# Minibinder mutations against a putative 3-methyladenine DNA glycosylase

The target, a putative 3-methyladenine DNA glycosylase from Chloroflexota: MPIIPRDFYSRPALAVARDLLGCRLVRTQSGTRLAGLILETEAYQGEDDLACHASAGKTPRTSVMYEQPGHAYVYFTYGMHWLLNAVTERAGTPAAVLIRAILPVEGVAVMAKNRPYQAMRPGWTDGPAKLTQALGIDGAFNRLDLCDETGELIIEHGKFLSDDGIEQTPRIGLNAVPEPWRSLPWRFTLREGAINAL

The starting binder, 85 residues long: DKELKKKYEKEVKKAIEENREELEKVQNKKLDKAEKELGIKFSDGERKRNIKKGLENVLDSLVDLLLEGLIGEKELLEFAKFLLN

In silico complex, binder last:
Amino acid sequence: MPIIPRDFYSRPALAVARDLLGCRLVRTQSGTRLAGLILETEAYQGEDDLACHASAGKTPRTSVMYEQPGHAYVYFTYGMHWLLNAVTERAGTPAAVLIRAILPVEGVAVMAKNRPYQAMRPGWTDGPAKLTQALGIDGAFNRLDLCDETGELIIEHGKFLSDDGIEQTPRIGLNAVPEPWRSLPWRFTLREGAINAL
Amino acid sequence: DKELKKKYEKEVKKAIEENREELEKVQNKKLDKAEKELGIKFSDGERKRNIKKGLENVLDSLVDLLLEGLIGEKELLEFAKFLLN
């Protein structure tokens, strides 16, 4: 499966969020390839999006969102979790796609060691913090170039997915965010039937 | 079941409070590492909020693991430290 090129990420966050579904998120851990199919994404669209970190402006934390697209934006939150985003849109326009869920397909035994006692159970990688733990992703992965084919974190193209297999719903965790941003349908999820066809 | 969940919540809360200093040391070490990796500095308020939220998430995770039969009560401290690390 070919690595996703930088031009793919240079597009609007909404387009990238949809098109990342079914793509293969790949982390190389100690020479072992770990991979999962992306099942759920969320788009965060810049300084005007009150749910986006960039709504607070350019800070040391958010500066990566303003830089070249196709880089990882990893941050620590909820007191114990790492969350992985792909930076999108042209440099100077802060936007990103949060990867919220994967289906493990390669290196599953290594992922199981990264998430002991929960491995191979339903939903063990169906959350943004669950998948980063399974893949062993932490702050050292912030700013990595996802378009570097020799890198330890990349995304590869997946199979074509028809719109019938994709659900759009409001983003999760925005209870404190005002409307319209709280209800905007900027979360993209593969329907169960489409997942089973992979 | 609701009754078992309440029992486990009480037991996990007790374990967290009895070991609070040790758990907060793990959390502060994690936050220090995150600052280095990200090239940022957390404010005192951010640190306090992260520590509080981390312990709340550990409680929820441990209760779920107990309800699913994946861990026993003897493993609470060890697993709390694992989840925070």

Binder helix 1 lies against target Phe76, Trp82, Gly139 and Asn142. Helix 2 follows the target loop from Tyr78 to Met80, and helix 3 meets target Pro116 and Tyr117.

All structures and binding changes here are computed, and none has been checked by measurement. Each round mutates the best binder so far, called the template, and is compared with it.

## Round 1: Leu38Pro

True or false: Leu38Pro strengthens binding? False; predicted binding weakens.

In helix 1, Leu38 rests against target Trp82 and Asn142. With proline, no reliable pose emerges, plausibly because it distorts the helix and lacks leucine's reach.

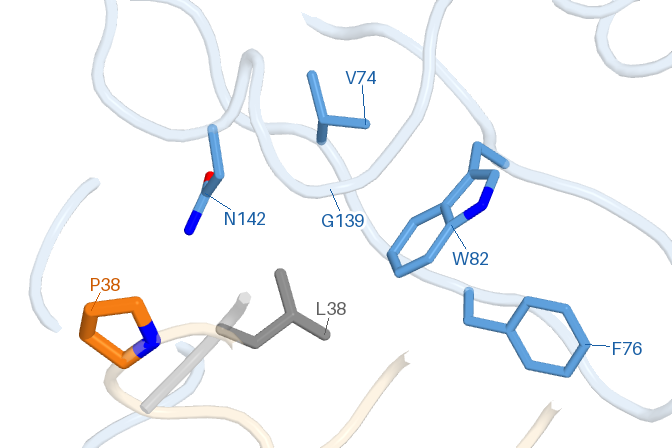
Leu38Pro near target Trp82 and Asn142, with the old side chain gray, the new one orange and target residues blue. These views use one predicted model apiece and draw its polar contacts as dashes; some don't hold up in repeat predictions, and the text doesn't count them.

## Round 2: Glu37Gln

Is Glu37Gln going to bind worse? No, it is predicted to bind far better, and it becomes the template.

Glu37 in helix 1 hydrogen-bonds to the backbone of target Gly139 but lies near target Asp138, another negative charge. Glutamine keeps the backbone bond and adds a hydrogen bond to Asp138, so a repulsion probably becomes an attraction.

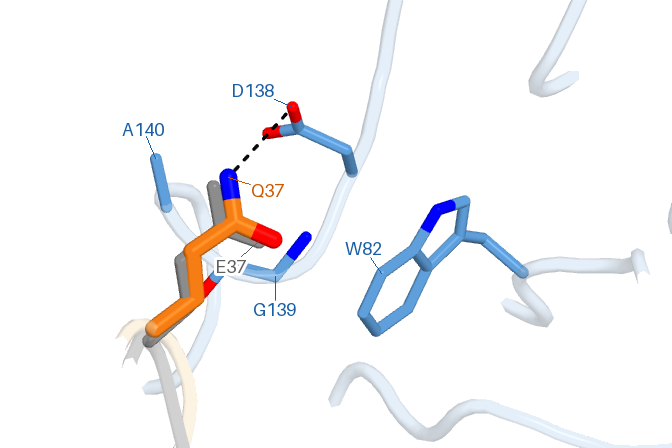
Glu37Gln with target Asp138 and Gly139.

## Round 3: Gln37His

What word describes the predicted effect of Gln37His on binding? Decline, and a large one.

Gln37 bonds to target Asp138 and Gly139, whereas the histidine variant cannot be placed with confidence. A rigid ring may be unable to reach both partners as the flexible amide does.

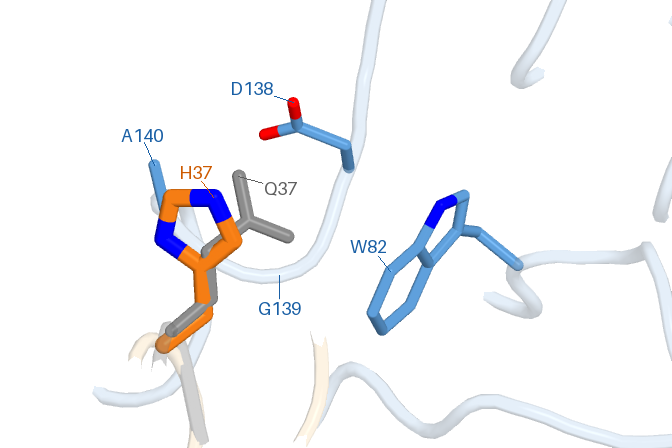
Gln37His beside target Asp138 and Gly139.

## Round 4: Gln37His/Asn50Leu

True or false: Gln37His/Asn50Leu tightens binding? False; computed binding is far weaker.

Besides replacing Gln37, this removes the helix 2 amide that bonds to the backbone of target Gly79. The pose is uncertain, as with histidine alone, so leucine's own effect is unknown.

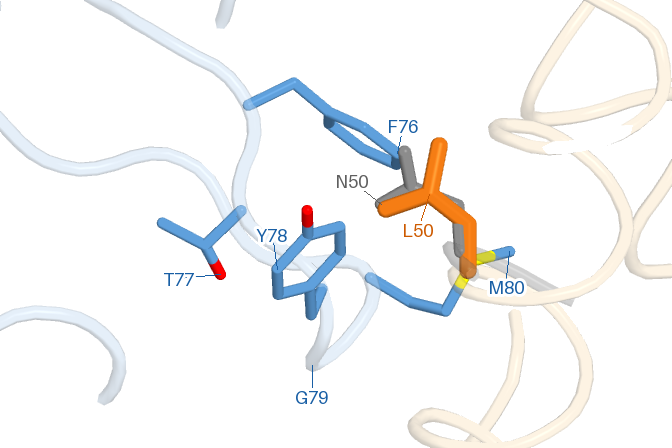
Asn50Leu with target Phe76 and Gly79.

## Round 5: Gly54Ala

Is Gly54Ala expected to bind worse? Yes, far worse.

Gly54 in helix 2 only grazes target Tyr78, Gly79 and Met80. Alanine presses on Gly79, binder Asn57 trades its bond to the Tyr78 backbone for target His81, and binder Ile40 leaves target Pro60. Even a methyl group seems enough to shift this close fit.

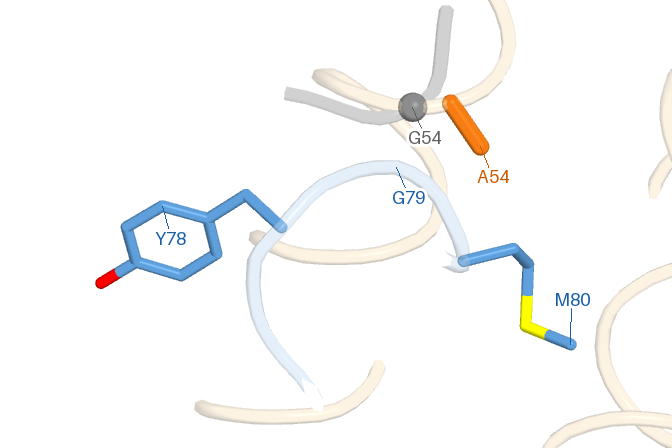
Gly54Ala with target Tyr78, Gly79 and Met80.

## Round 6: Asn57Glu/Ser61Glu

What does Asn57Glu/Ser61Glu bring to predicted binding? Improvement, and both mutations join the template.

In helix 2, Glu57 exchanges asparagine's bond to the target Tyr78 backbone for a bond to target His81, while lying against Tyr78 and Met80. Ser61 has no steady partner, but Glu61 forms a salt bridge with target Arg115 and a hydrogen bond with target Gln118. Longer, acidic side chains appear to suit this patch, though neither mutation can be credited alone.

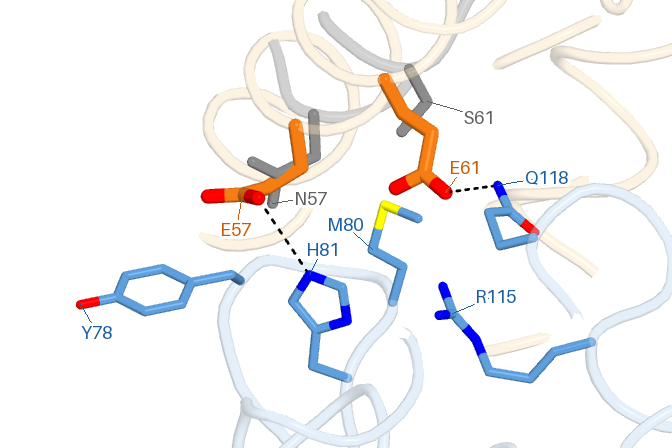
Asn57Glu/Ser61Glu with target His81, Arg115 and Gln118.

## Round 7: Asn50Phe

True or false: Asn50Phe improves binding? False; modelled binding is essentially unchanged, and the template keeps Asn50.

Phenylalanine gives up the bond to target Gly79 and spreads over target Phe76, Thr77, Tyr78 and Met80. Binder Gln27 and Lys30 gain contact with Met80 as binder Glu57 and Val58 lose it, so gains and losses may cancel.

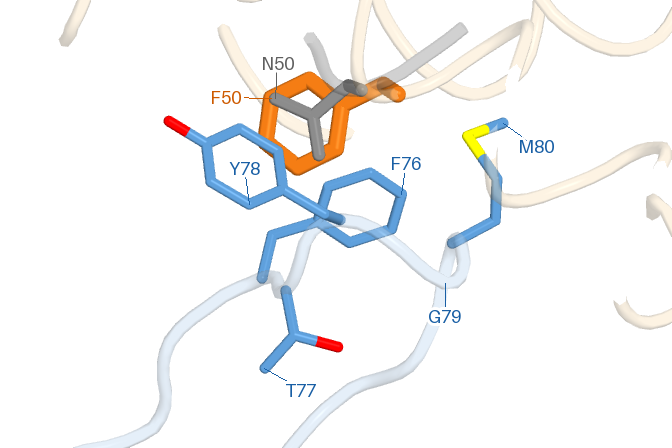
Asn50Phe with target Phe76 through Met80.

## Round 8: Lys53Asn

Will Lys53Asn bind worse? No, about equally in the prediction, so Lys53 stays.

Either side chain leans from helix 2 onto target Tyr78, suggesting that this contact needs no positive charge.

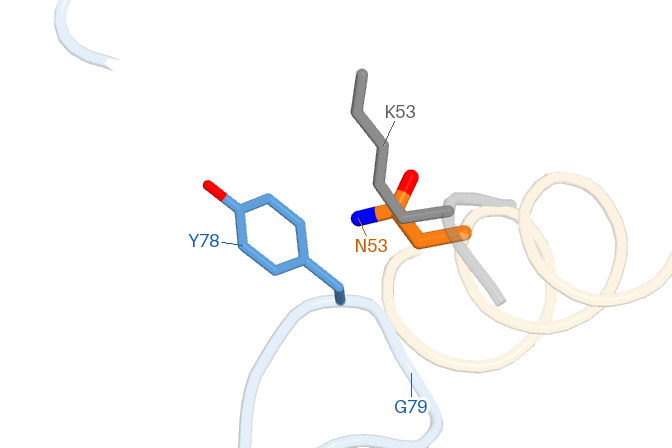
Lys53Asn with target Tyr78 and Gly79.

## Round 9: Glu57Asp/Phe79Ser

Which word sums up predicted binding for Glu57Asp/Phe79Ser? Decline, by a wide margin.

The shorter Asp57 loses glutamate's packing and its bond to target His81. In helix 3, Ser79 still touches target Tyr117 and adds a hydrogen bond to it. Binder Asn50 also releases target Gly79. A looser hold on that loop may be responsible, but the two mutations' shares are unclear.

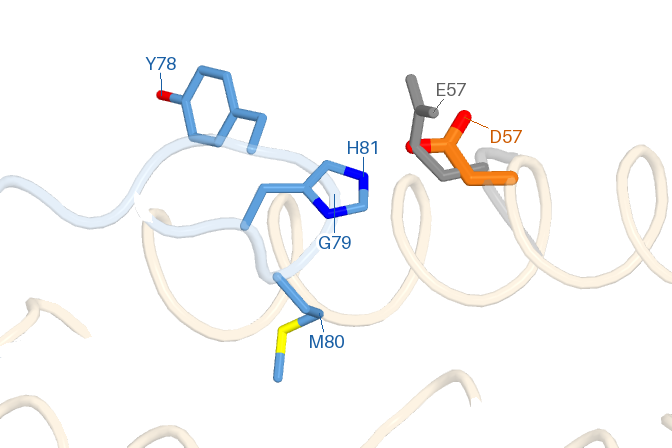
Glu57Asp with target Tyr78, Met80 and His81.

## Round 10: Lys53Asn/Leu84Thr

True or false: Lys53Asn/Leu84Thr strengthens binding? False; it is predicted to be far weaker.

Asn53 keeps the contact with target Tyr78. Leu84 in helix 3 brushes target Met80, whereas Thr84 has no lasting contact, and binder Glu57 loses target His81. Since Lys53Asn alone is neutral, suspicion falls on Leu84Thr or the combination; threonine may support the helix less well.

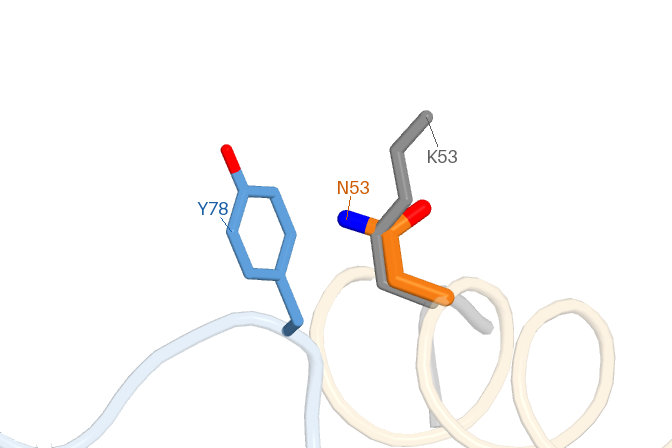
Lys53Asn beside target Tyr78.

## Round 11: Val58Trp

Is Val58Trp going to bind worse? Yes, computed binding falls.

Val58 in helix 2 sits against target Met80. Tryptophan finds no stable partner, and binder Glu57 loses Met80 too. The large ring probably cannot fit where valine does.

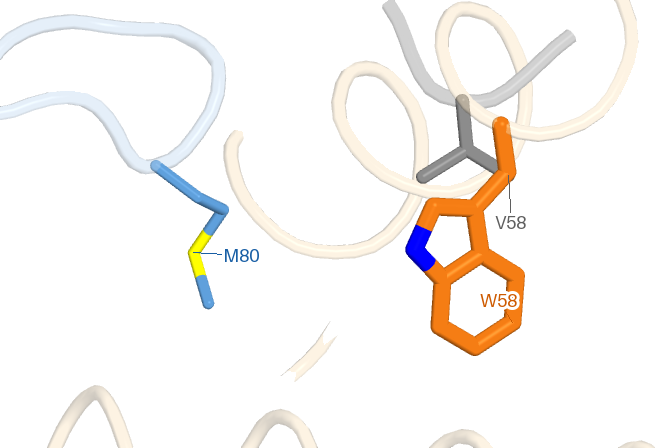
Val58Trp with target Met80.

## Round 12: Ala34Tyr

What is the predicted binding consequence of Ala34Tyr? Decline, and a steep one.

Ala34 in helix 1 nestles against target Phe76 and Trp82. The tyrosine variant yields no trustworthy pose, likely because those rings leave little room for another.

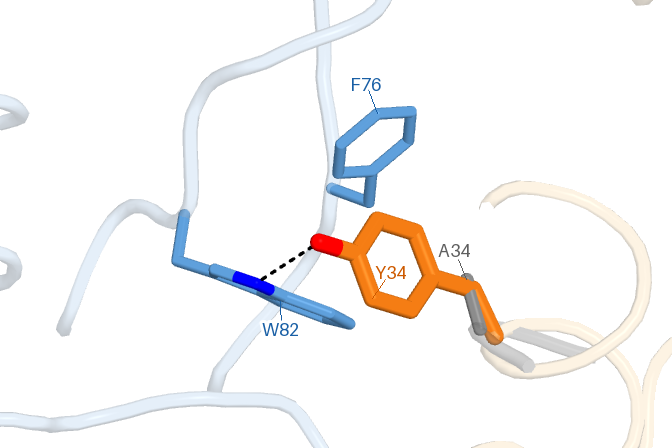
Ala34Tyr with target Phe76 and Trp82.

## Round 13: Val58Arg/Glu61Arg

True or false: Val58Arg/Glu61Arg improves binding? False; modelled binding gets weaker.

Arg58 swaps valine's contact with target Met80 for a bond to the target Gly79 backbone. Arg61 puts a positive charge beside target Arg115 in place of the salt bridge. Lost packing and charge repulsion could both contribute.

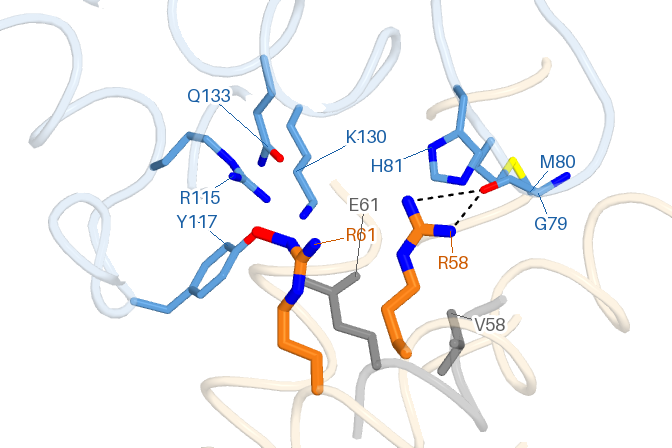
Val58Arg/Glu61Arg with target Gly79, Met80 and Arg115.

## Round 14: Leu38Val

Is Leu38Val predicted to bind worse? Yes, worse.

Valine keeps target Trp82 but touches target Gly139 instead of Asn142. A new salt bridge from binder Asp64 to target Arg121 does not compensate. As with proline, shorter reach and a poorer fit to a helix may explain the loss.

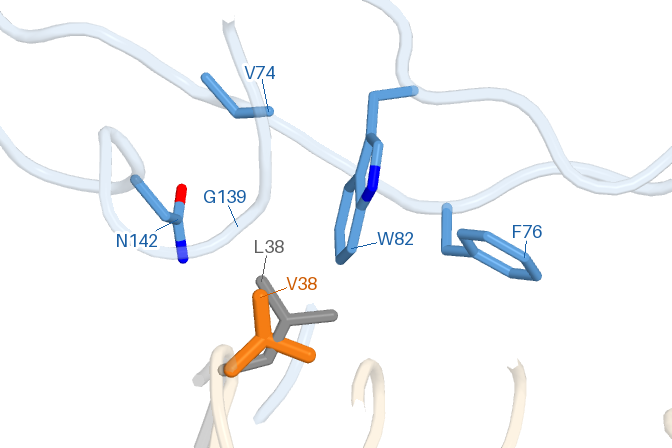
Leu38Val with target Trp82, Gly139 and Asn142.

## Round 15: Glu57Asp/Glu61Gln

Which word captures the computed effect of Glu57Asp/Glu61Gln on binding? Decline.

Asp57 merely skims target Gly79 and His81, without glutamate's hydrogen bond. Neutral Gln61 loses the salt bridge to target Arg115 and hardly reaches target Gln118. Length at 57, charge at 61 or both may matter.

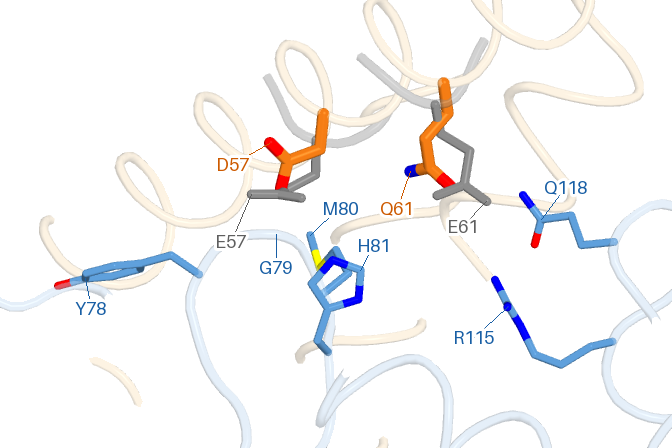
Glu57Asp/Glu61Gln with target His81, Arg115 and Gln118.

## Round 16: Phe79Val

True or false: Phe79Val strengthens binding? True; predicted binding improves greatly, and this becomes the template.

Both side chains rest on target Tyr117. With valine, binder Leu65 also reaches Tyr117, binder Gln37 meets target Ala140, and binder Lys30 bonds to the target Met80 backbone, although binder Ala34 leaves target Phe76. A smaller hydrophobic group may let the helices settle more snugly.

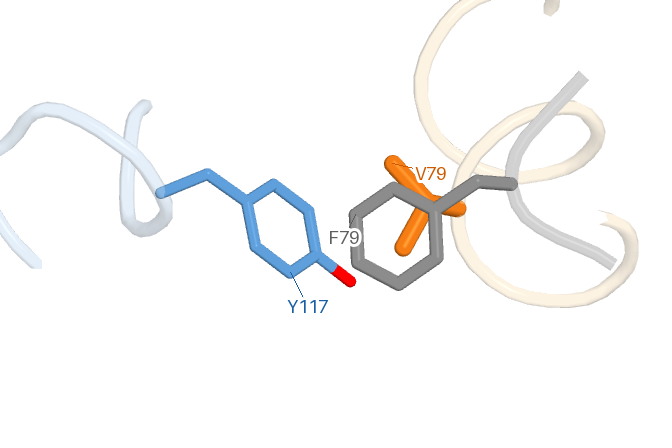
Phe79Val with target Tyr117.

## What this target wants from a binder

The best design overall carries Glu37Gln/Asn57Glu/Ser61Glu/Phe79Val: DKELKKKYEKEVKKAIEENREELEKVQNKKLDKAEKQLGIKFSDGERKRNIKKGLEEVLDELVDLLLEGLIGEKELLEVAKFLLN

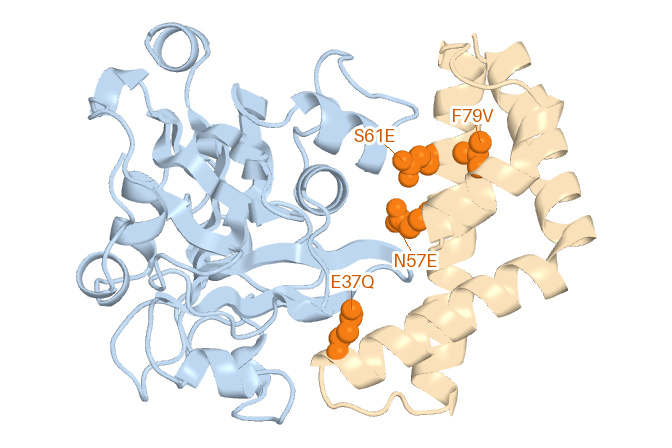
The final complex, with the target pale blue, the binder pale orange and side chains that differ from the start as orange spheres.

In binder helix 1, the predictions favor a small Ala34 and a longer, hydrophobic Leu38 against target Trp82, with a neutral amide at 37 for target Asp138 and Gly139.

In helix 2, they favor Gly54 and a compact Val58 beside the target loop, together with glutamates at 57 and 61, which reach target Tyr78 and Met80, and Arg115, respectively. Binder positions 50 and 53 tolerate phenylalanine and asparagine, respectively, without gain.

In helix 3, they favor valine over phenylalanine at 79 against target Tyr117, and probably leucine at 84 against target Met80.

The predictions argue against like charges near target Asp138 or Arg115, proline or valine at binder position 38, histidine at 37, and added bulk at 34, 54 or 58. Shortening Glu57 also looks unfavorable, though it is tested only alongside other mutations.